# Design review: a minibinder for an ArsR-type helix-turn-helix protein

The target is an HTH ArsR-type domain-containing protein, possibly one domain of it, and the binder is an 88-residue minibinder.

Target sequence: MMNAKTVVASLAALAQESRLAIYRQLVEAGPTGLSVGEIGAPLKVSPATLSFHLKALSHAGLVQSRQDGRYLYYSANFERMNGLLGYLTENCCAADGVDCAPSGCGPLRTTKRPAKEQR

Starting binder: MRRFESLEEVVRALEERLRARVEAAGGAGNSSTARFILFLLRAILRADGDPELRIAAAKVARILARQFDPPFYEETDDLFEVLFRRVQ

Predicted structure:
Amino acid sequence: MMNAKTVVASLAALAQESRLAIYRQLVEAGPTGLSVGEIGAPLKVSPATLSFHLKALSHAGLVQSRQDGRYLYYSANFERMNGLLGYLTENCCAADGVDCAPSGCGPLRTTKRPAKEQR
Amino acid sequence: MRRFESLEEVVRALEERLRARVEAAGGAGNSSTARFILFLLRAILRADGDPELRIAAAKVARILARQFDPPFYEETDDLFEVLFRRVQ
């Protein structure tokens, strides 16, 4: 389980629109990741800003890079992502009105109302 | 008159709006984003009084709301402002 300081650092790194978009792209791409060029193509940021964001995500442990020939690839750190989700969902099953996602807690038992059968 | 006196009240209001949105969408592709926003909102309540955690979670929740459903965000920007005041 991640400690609170690591969770705060992870959320702080994601609390910027471009960084969150980058992270979601990399999660979608899977373990192979994307080259820096591929990451930058849909974004409206300068190459320097992109580099800054990738460094911030890497410093928080949310992504990692690898050199593959001439290309630098980034990929999401899925272990860190799962740790973050585990921290955020801890004890959600102990609370009323549990609509937790991901579905690591018990079933969502309230998809059907206890119908107002009375009139 | 504004009646969101506590962190719990504003979080509950946001949760209700998000739940209504998820139900209206019938579980469309953005429902996992909406559920993650719900997690962040509940984490704010369940935090052990850590304002850094609460502030970071609130920021991510607002960004996801904006990306997920701009009309929902427009309807709830007032609630997000109250949320930010309460997570201090």

The site is a largely nonpolar helical surface that includes target V8, L11, A15, L20, L85 and L88, with charged E17 and R24 alongside. The binder meets it with helices 2 and 3. All structures and changes in binding described here are computed, and none has been checked by experiment. Each variant is made from the parent, meaning the best design up to that point.

## Helix 2 and the surface around target T89

The first variant combines R19Y, L38R, F39M and L53Y. Binder R19 and L38 have no stable contacts, F39 rests on target T89 and C100, and L53 on target V8 and Y87. With these mutations, predicted binding weakens. No reliable pose emerges, and the loss cannot be assigned to any one change.

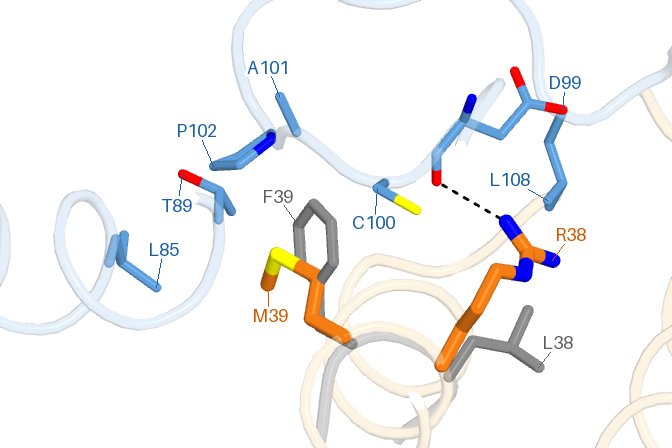
F39M and L38R near target L85, T89, C100 and L108, with old side chains gray, new ones orange and target residues blue. Throughout, dashed lines are the polar contacts of just the one model drawn; the discussion ignores those that don't recur across predictions.

F39M alone replaces the same ring over target T89 and C100. Upon this mutation, the complex is predicted to form more readily, and the variant becomes the parent. The pose shifts: M39 lies against target L85, L88 and T89, and binder R46 reaches target C92. Flexible methionine may fit this patch better than a rigid ring. The earlier loss therefore seems to involve the other mutations.

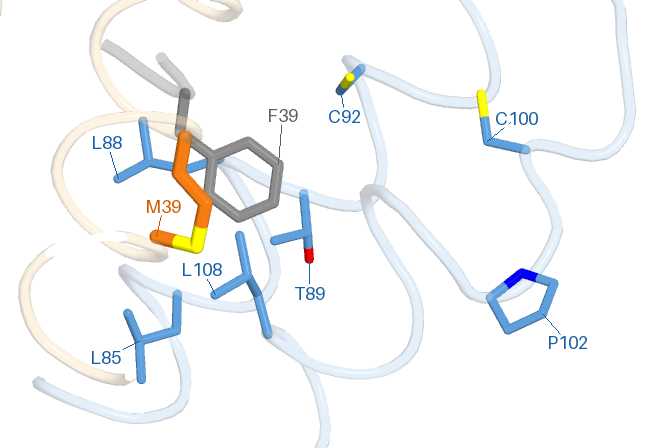
F39M among target L85, L88, T89 and C92.

## Helix 3 and the loop leading into it

R66Y replaces an arginine that lies against target E17 and forms a salt bridge with it. This mutation within the binding region is predicted to disfavor binding. Tyrosine finds no lasting contact, so the likely cost is a charge pair lost with nothing in return.

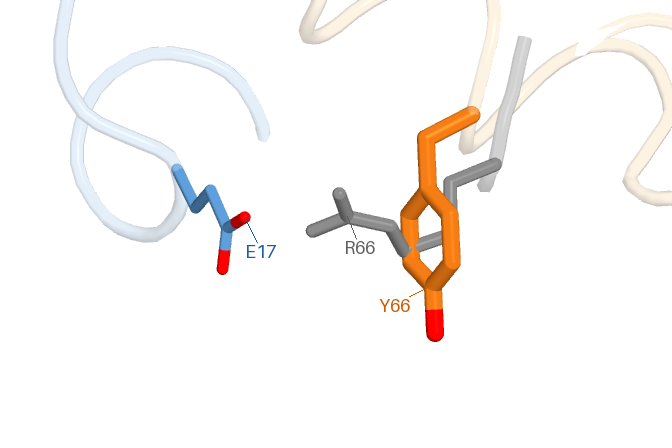
R66Y opposite target E17.

Next is D50L, at a loop residue with no consistent target contact. The result is a tighter predicted binder than the parent, and it is carried forward. L50 touches target A4, which probably extends the nonpolar interface in a way that aspartate cannot.

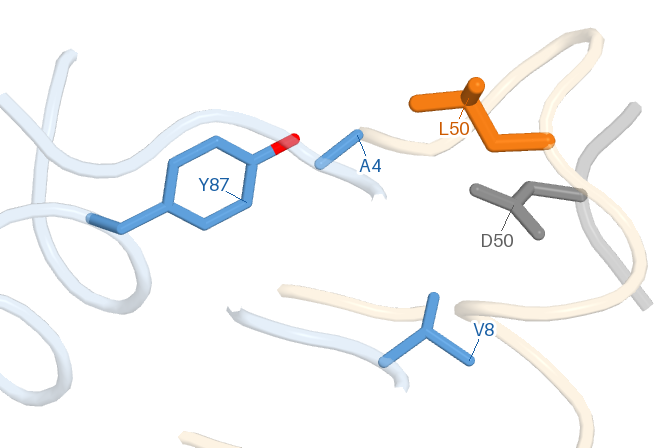
D50L near target A4, V8 and Y87.

E52S shortens a glutamate that leans on target V8. With serine here, computed binding weakens sharply. S52 still touches V8, so the contacts do not explain the loss; altered charge or serine's lower helix propensity may contribute.

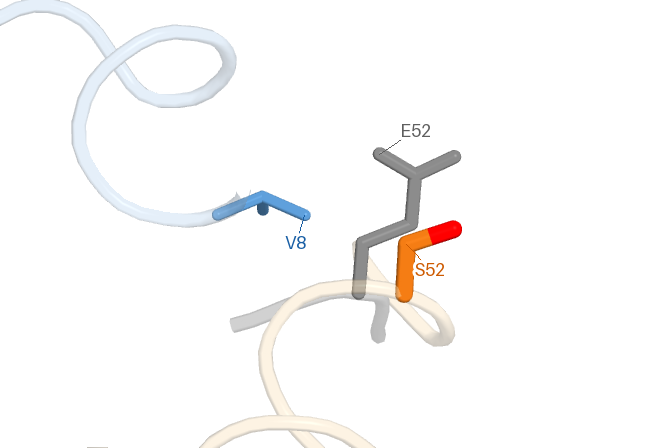
E52S beside target V8.

A56Q enlarges an alanine that sits on target L11. Upon this change, the modelled complex forms more readily, and Q56 joins the parent. Glutamine keeps the L11 contact and also reaches target A12, suggesting that it fills space alanine leaves empty.

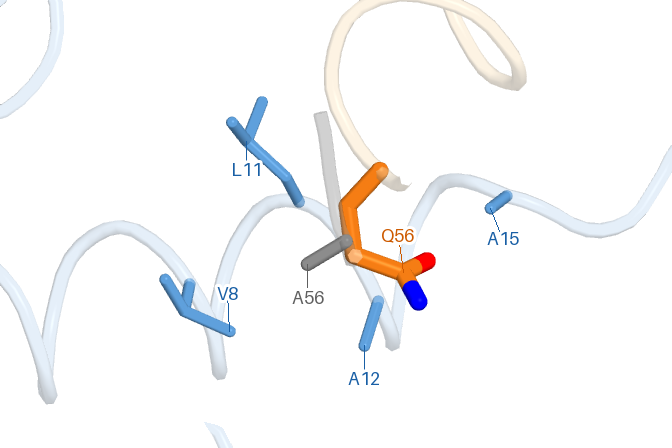
A56Q facing target V8, L11, A12 and A15.

## Across both binding helices

M39L, R42N, I63H and Q67N come together. In the parent, M39 touches target L85 and T89, R42 touches target C92, I63 covers target A15, Q16, E17 and L20, and Q67 hydrogen-bonds to the backbone of target E17. The set strongly disfavors predicted binding and leaves the pose uncertain. A polar histidine in isoleucine's broad contact patch is a plausible cause, but its effect is not isolated.

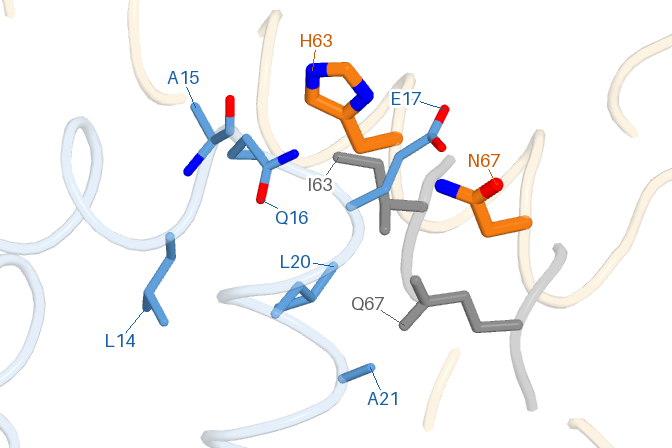
I63H and Q67N near target A15, Q16, E17 and L20.

R35M alters a helix 2 arginine that has no steady partner on the target. The variant is predicted to be a far looser binder than the parent. M35 only grazes target P102, which does not account for so large a drop. The arginine may matter through its charge or by supporting the binder's fold.

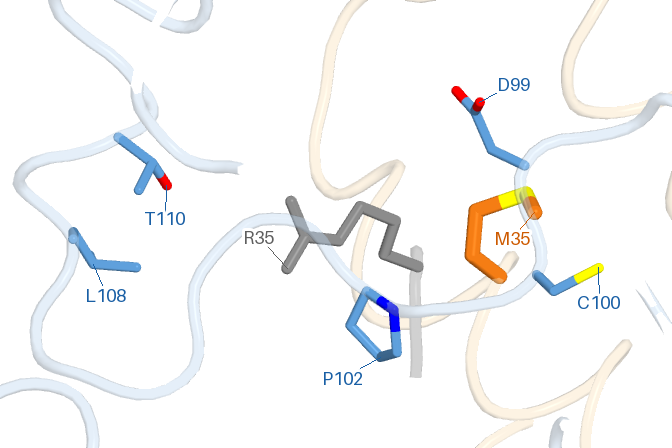
R35M near target D99, C100 and P102.

L53D replaces a leucine nestled against target V7, V8 and Y87. With aspartate, expected binding weakens greatly, and the binder cannot be placed with confidence. Burying a carboxylate among these side chains would likely cost both hydration and hydrophobic packing.

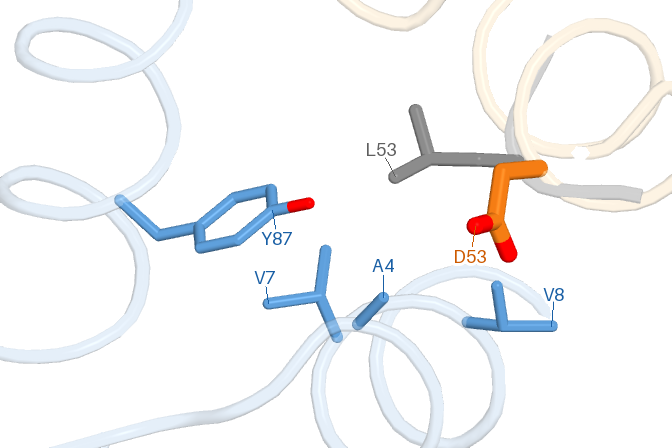
L53D laid onto the parent's pose, with target V7, V8 and Y87.

Q67E changes the glutamine that hydrogen-bonds to the backbone of target E17. Upon this mutation, the complex is predicted to form about as readily, and the parent stays. E67 makes a salt bridge with target R24 instead, apparently trading one polar interaction for another of similar worth.

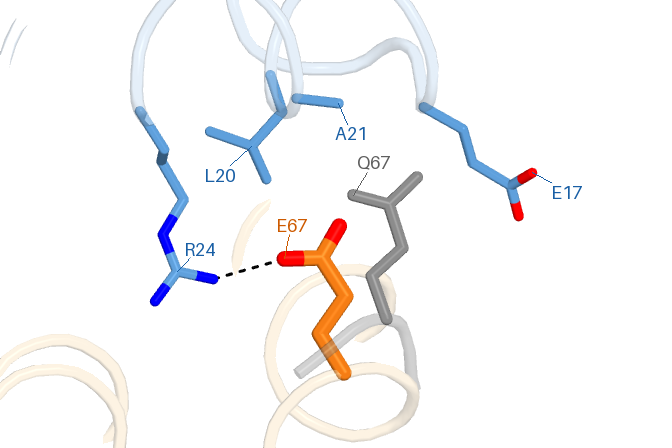
Q67E with target E17, L20, A21 and R24.

Q56W puts a large ring where glutamine contacts target L11 and A12. It strongly disfavors computed binding, and no dependable pose results. Since glutamine outperforms alanine here, the position seems to have room for a slender side chain but not for a bulky indole.

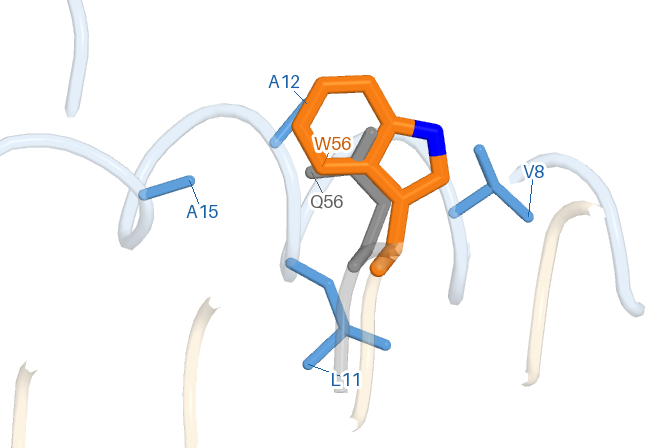
Q56W facing target V8, L11, A12 and A15.

The next variant carries M39K, L40R, E52M and I63V. Binder M39 contacts target L85 and T89, L40 target L11 and L88, E52 target V8, and I63 the target's A15 to E17 stretch and L20. The result is a much looser predicted binder, with no trustworthy pose. Positive charges at 39 and 40 probably suit the nonpolar surface poorly, although the four effects cannot be separated.

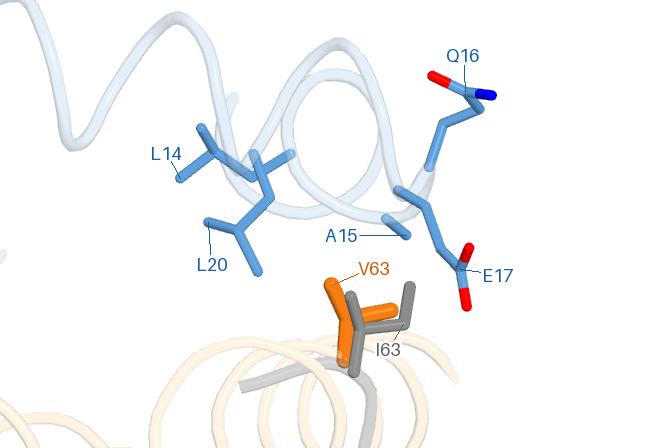
I63V laid onto the parent's pose, with target A15, Q16, E17 and L20.

L38I changes a leucine that makes no sustained contact with the target. With isoleucine, predicted binding holds steady, and the parent keeps L38. I38 is equally unengaged, which likely explains why the different branching matters little.

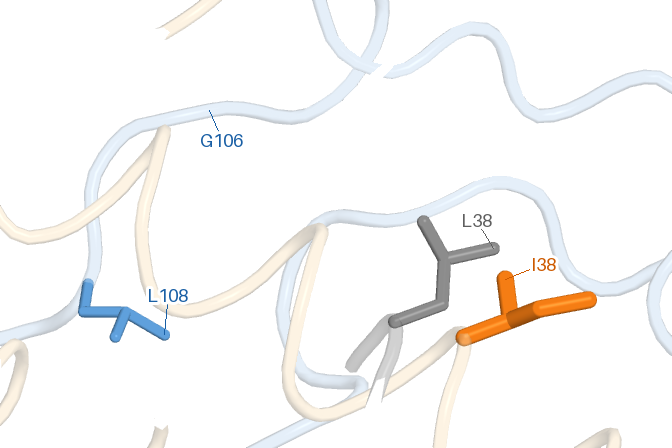
L38I with target G106 and L108.

V60I adds a carbon to a valine seated on target L11, L14 and A15. Upon this mutation, the modelled complex forms about as readily, so V60 is retained. I60 touches the same residues, and the patch appears to tolerate the extra bulk without rewarding it. Elsewhere, binder R42 gains target C100, binder L50 moves from target A4 to T110, and binder Q67 loses its bond to the target E17 backbone.

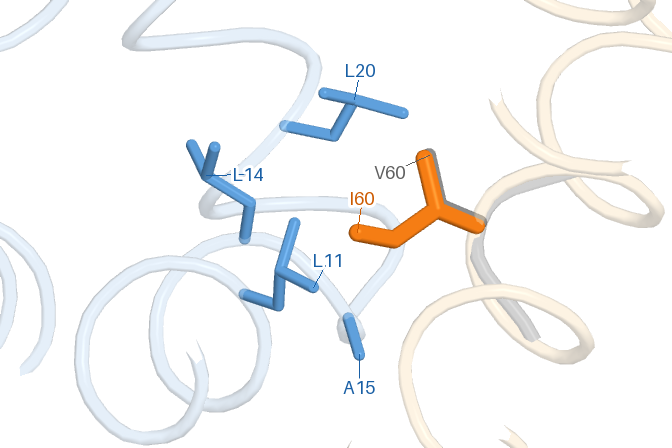
V60I with target L11, L14 and A15, the parent laid onto the variant's pose.

## The edge at target R24 and the nonpolar center

G29R, T33D, R62A and F68Y are made together. Binder G29 and R62 lack stable target contacts, while T33 hydrogen-bonds to target R24 and F68 lies against it. The combination favors predicted binding and becomes the parent. D33 forms a salt bridge with R24, Y68 only brushes it, and R29 and A62 remain unengaged. Binder L50 also moves from target A4 to T110. The new charge pair is a reasonable explanation, but no variant tests it alone.

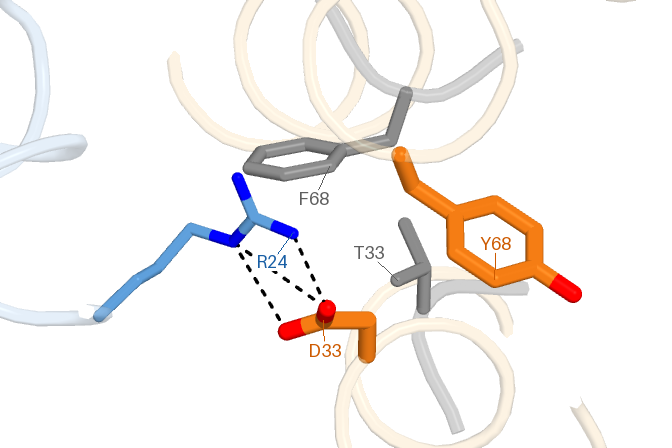
T33D and F68Y around target R24.

Another set comprises D33Y, A47F, Q56Y and Q67R. In the parent, D33 pairs with target R24, A47 skims target L108, and Q56 contacts target L11 and A12. Binder Q67 now rests on target L20 and A21 and hydrogen-bonds to target R24 and the E17 backbone. This variant is expected to bind far more loosely than the parent, and its pose is unresolved. The lost salt bridge, added aromatic bulk and a positive charge near R24 could each contribute.

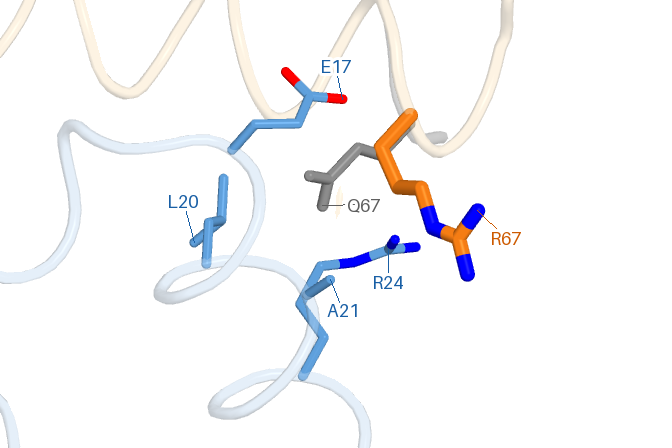
Q67R laid onto the parent's pose, with target E17, L20, A21 and R24.

L40Y replaces a leucine in contact with target L11. With tyrosine, predicted binding weakens severely, and no convincing pose is found. The space probably cannot accommodate a larger ring with a polar hydroxyl.

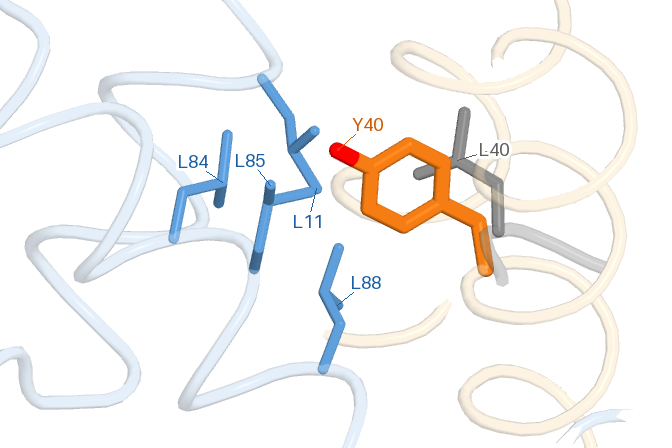
L40Y laid onto the parent's pose, with target L11, L84, L85 and L88.

L64K changes a leucine lying against target L20 and R24. Upon this mutation, the complex is computed to form about as readily, and the parent is unchanged. K64 keeps the L20 contact but brings a like charge close to R24. Binder F36 loses target L88, and binder Q67 loses its hydrogen bond to R24. Lysine's hydrocarbon stem may stand in for leucine, though the contacts do not explain why these drawbacks cost so little.

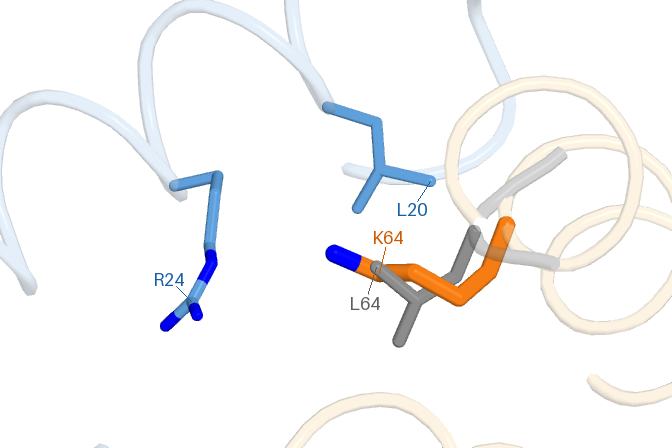
L64K beside target L20 and R24.

Q67F replaces the glutamine that touches target L20 and A21 and hydrogen-bonds to target R24 and the E17 backbone. It has a roughly neutral influence on predicted binding and is not kept. F67 lies across all of these residues, so added packing plausibly offsets the lost hydrogen bonds.

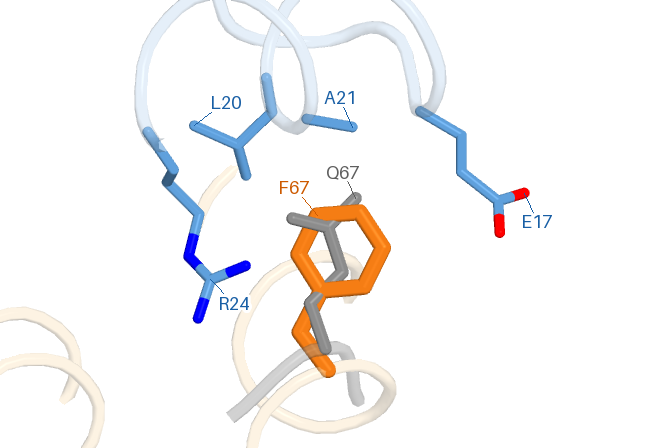
Q67F with target E17, L20, A21 and R24.

## The interface as a whole

The best design carries G29R, T33D, F39M, D50L, A56Q, R62A and F68Y. It is predicted to bind far better than the starting binder, and its interface is modelled with confidence.

Final binder: MRRFESLEEVVRALEERLRARVEAAGGARNSSDARFILMLLRAILRADGLPELRIQAAKVAAILARQYDPPFYEETDDLFEVLFRRVQ

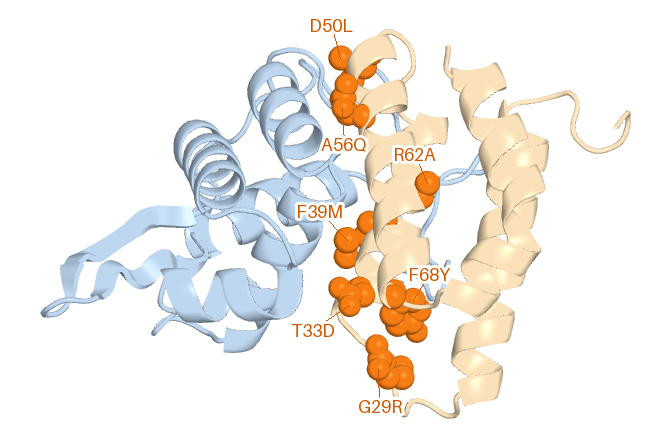
The final complex, with the target pale blue, the binder pale orange and side chains that differ from the start as orange spheres.

The predictions favor a nonpolar center built from moderately sized side chains: methionine at binder position 39 by target T89, leucine at 40 on target L11, and leucine at 53 against target V7, V8 and Y87. Valine or isoleucine serves at 60, glutamine suits 56, and leucine helps at loop position 50. Binder F36 and I63 also pack broadly, and binder R46 hydrogen-bonds to the backbone of target L88, E90, G106 and L108, though none of the three is mutated alone.

At the edge, the predictions favor complementary charges: arginine at 66 for target E17 and, less certainly, aspartate at 33 for target R24. Position 67 accepts glutamine, glutamate or phenylalanine, and 64 tolerates lysine. They argue against large aromatics at 40 and 56, tyrosine at 66, an acid at 53 and probably positive charges at 39 and 40. Binder R35 and E52 are best retained, because the single mutation tried at each costs far more predicted binding than the contacts would suggest.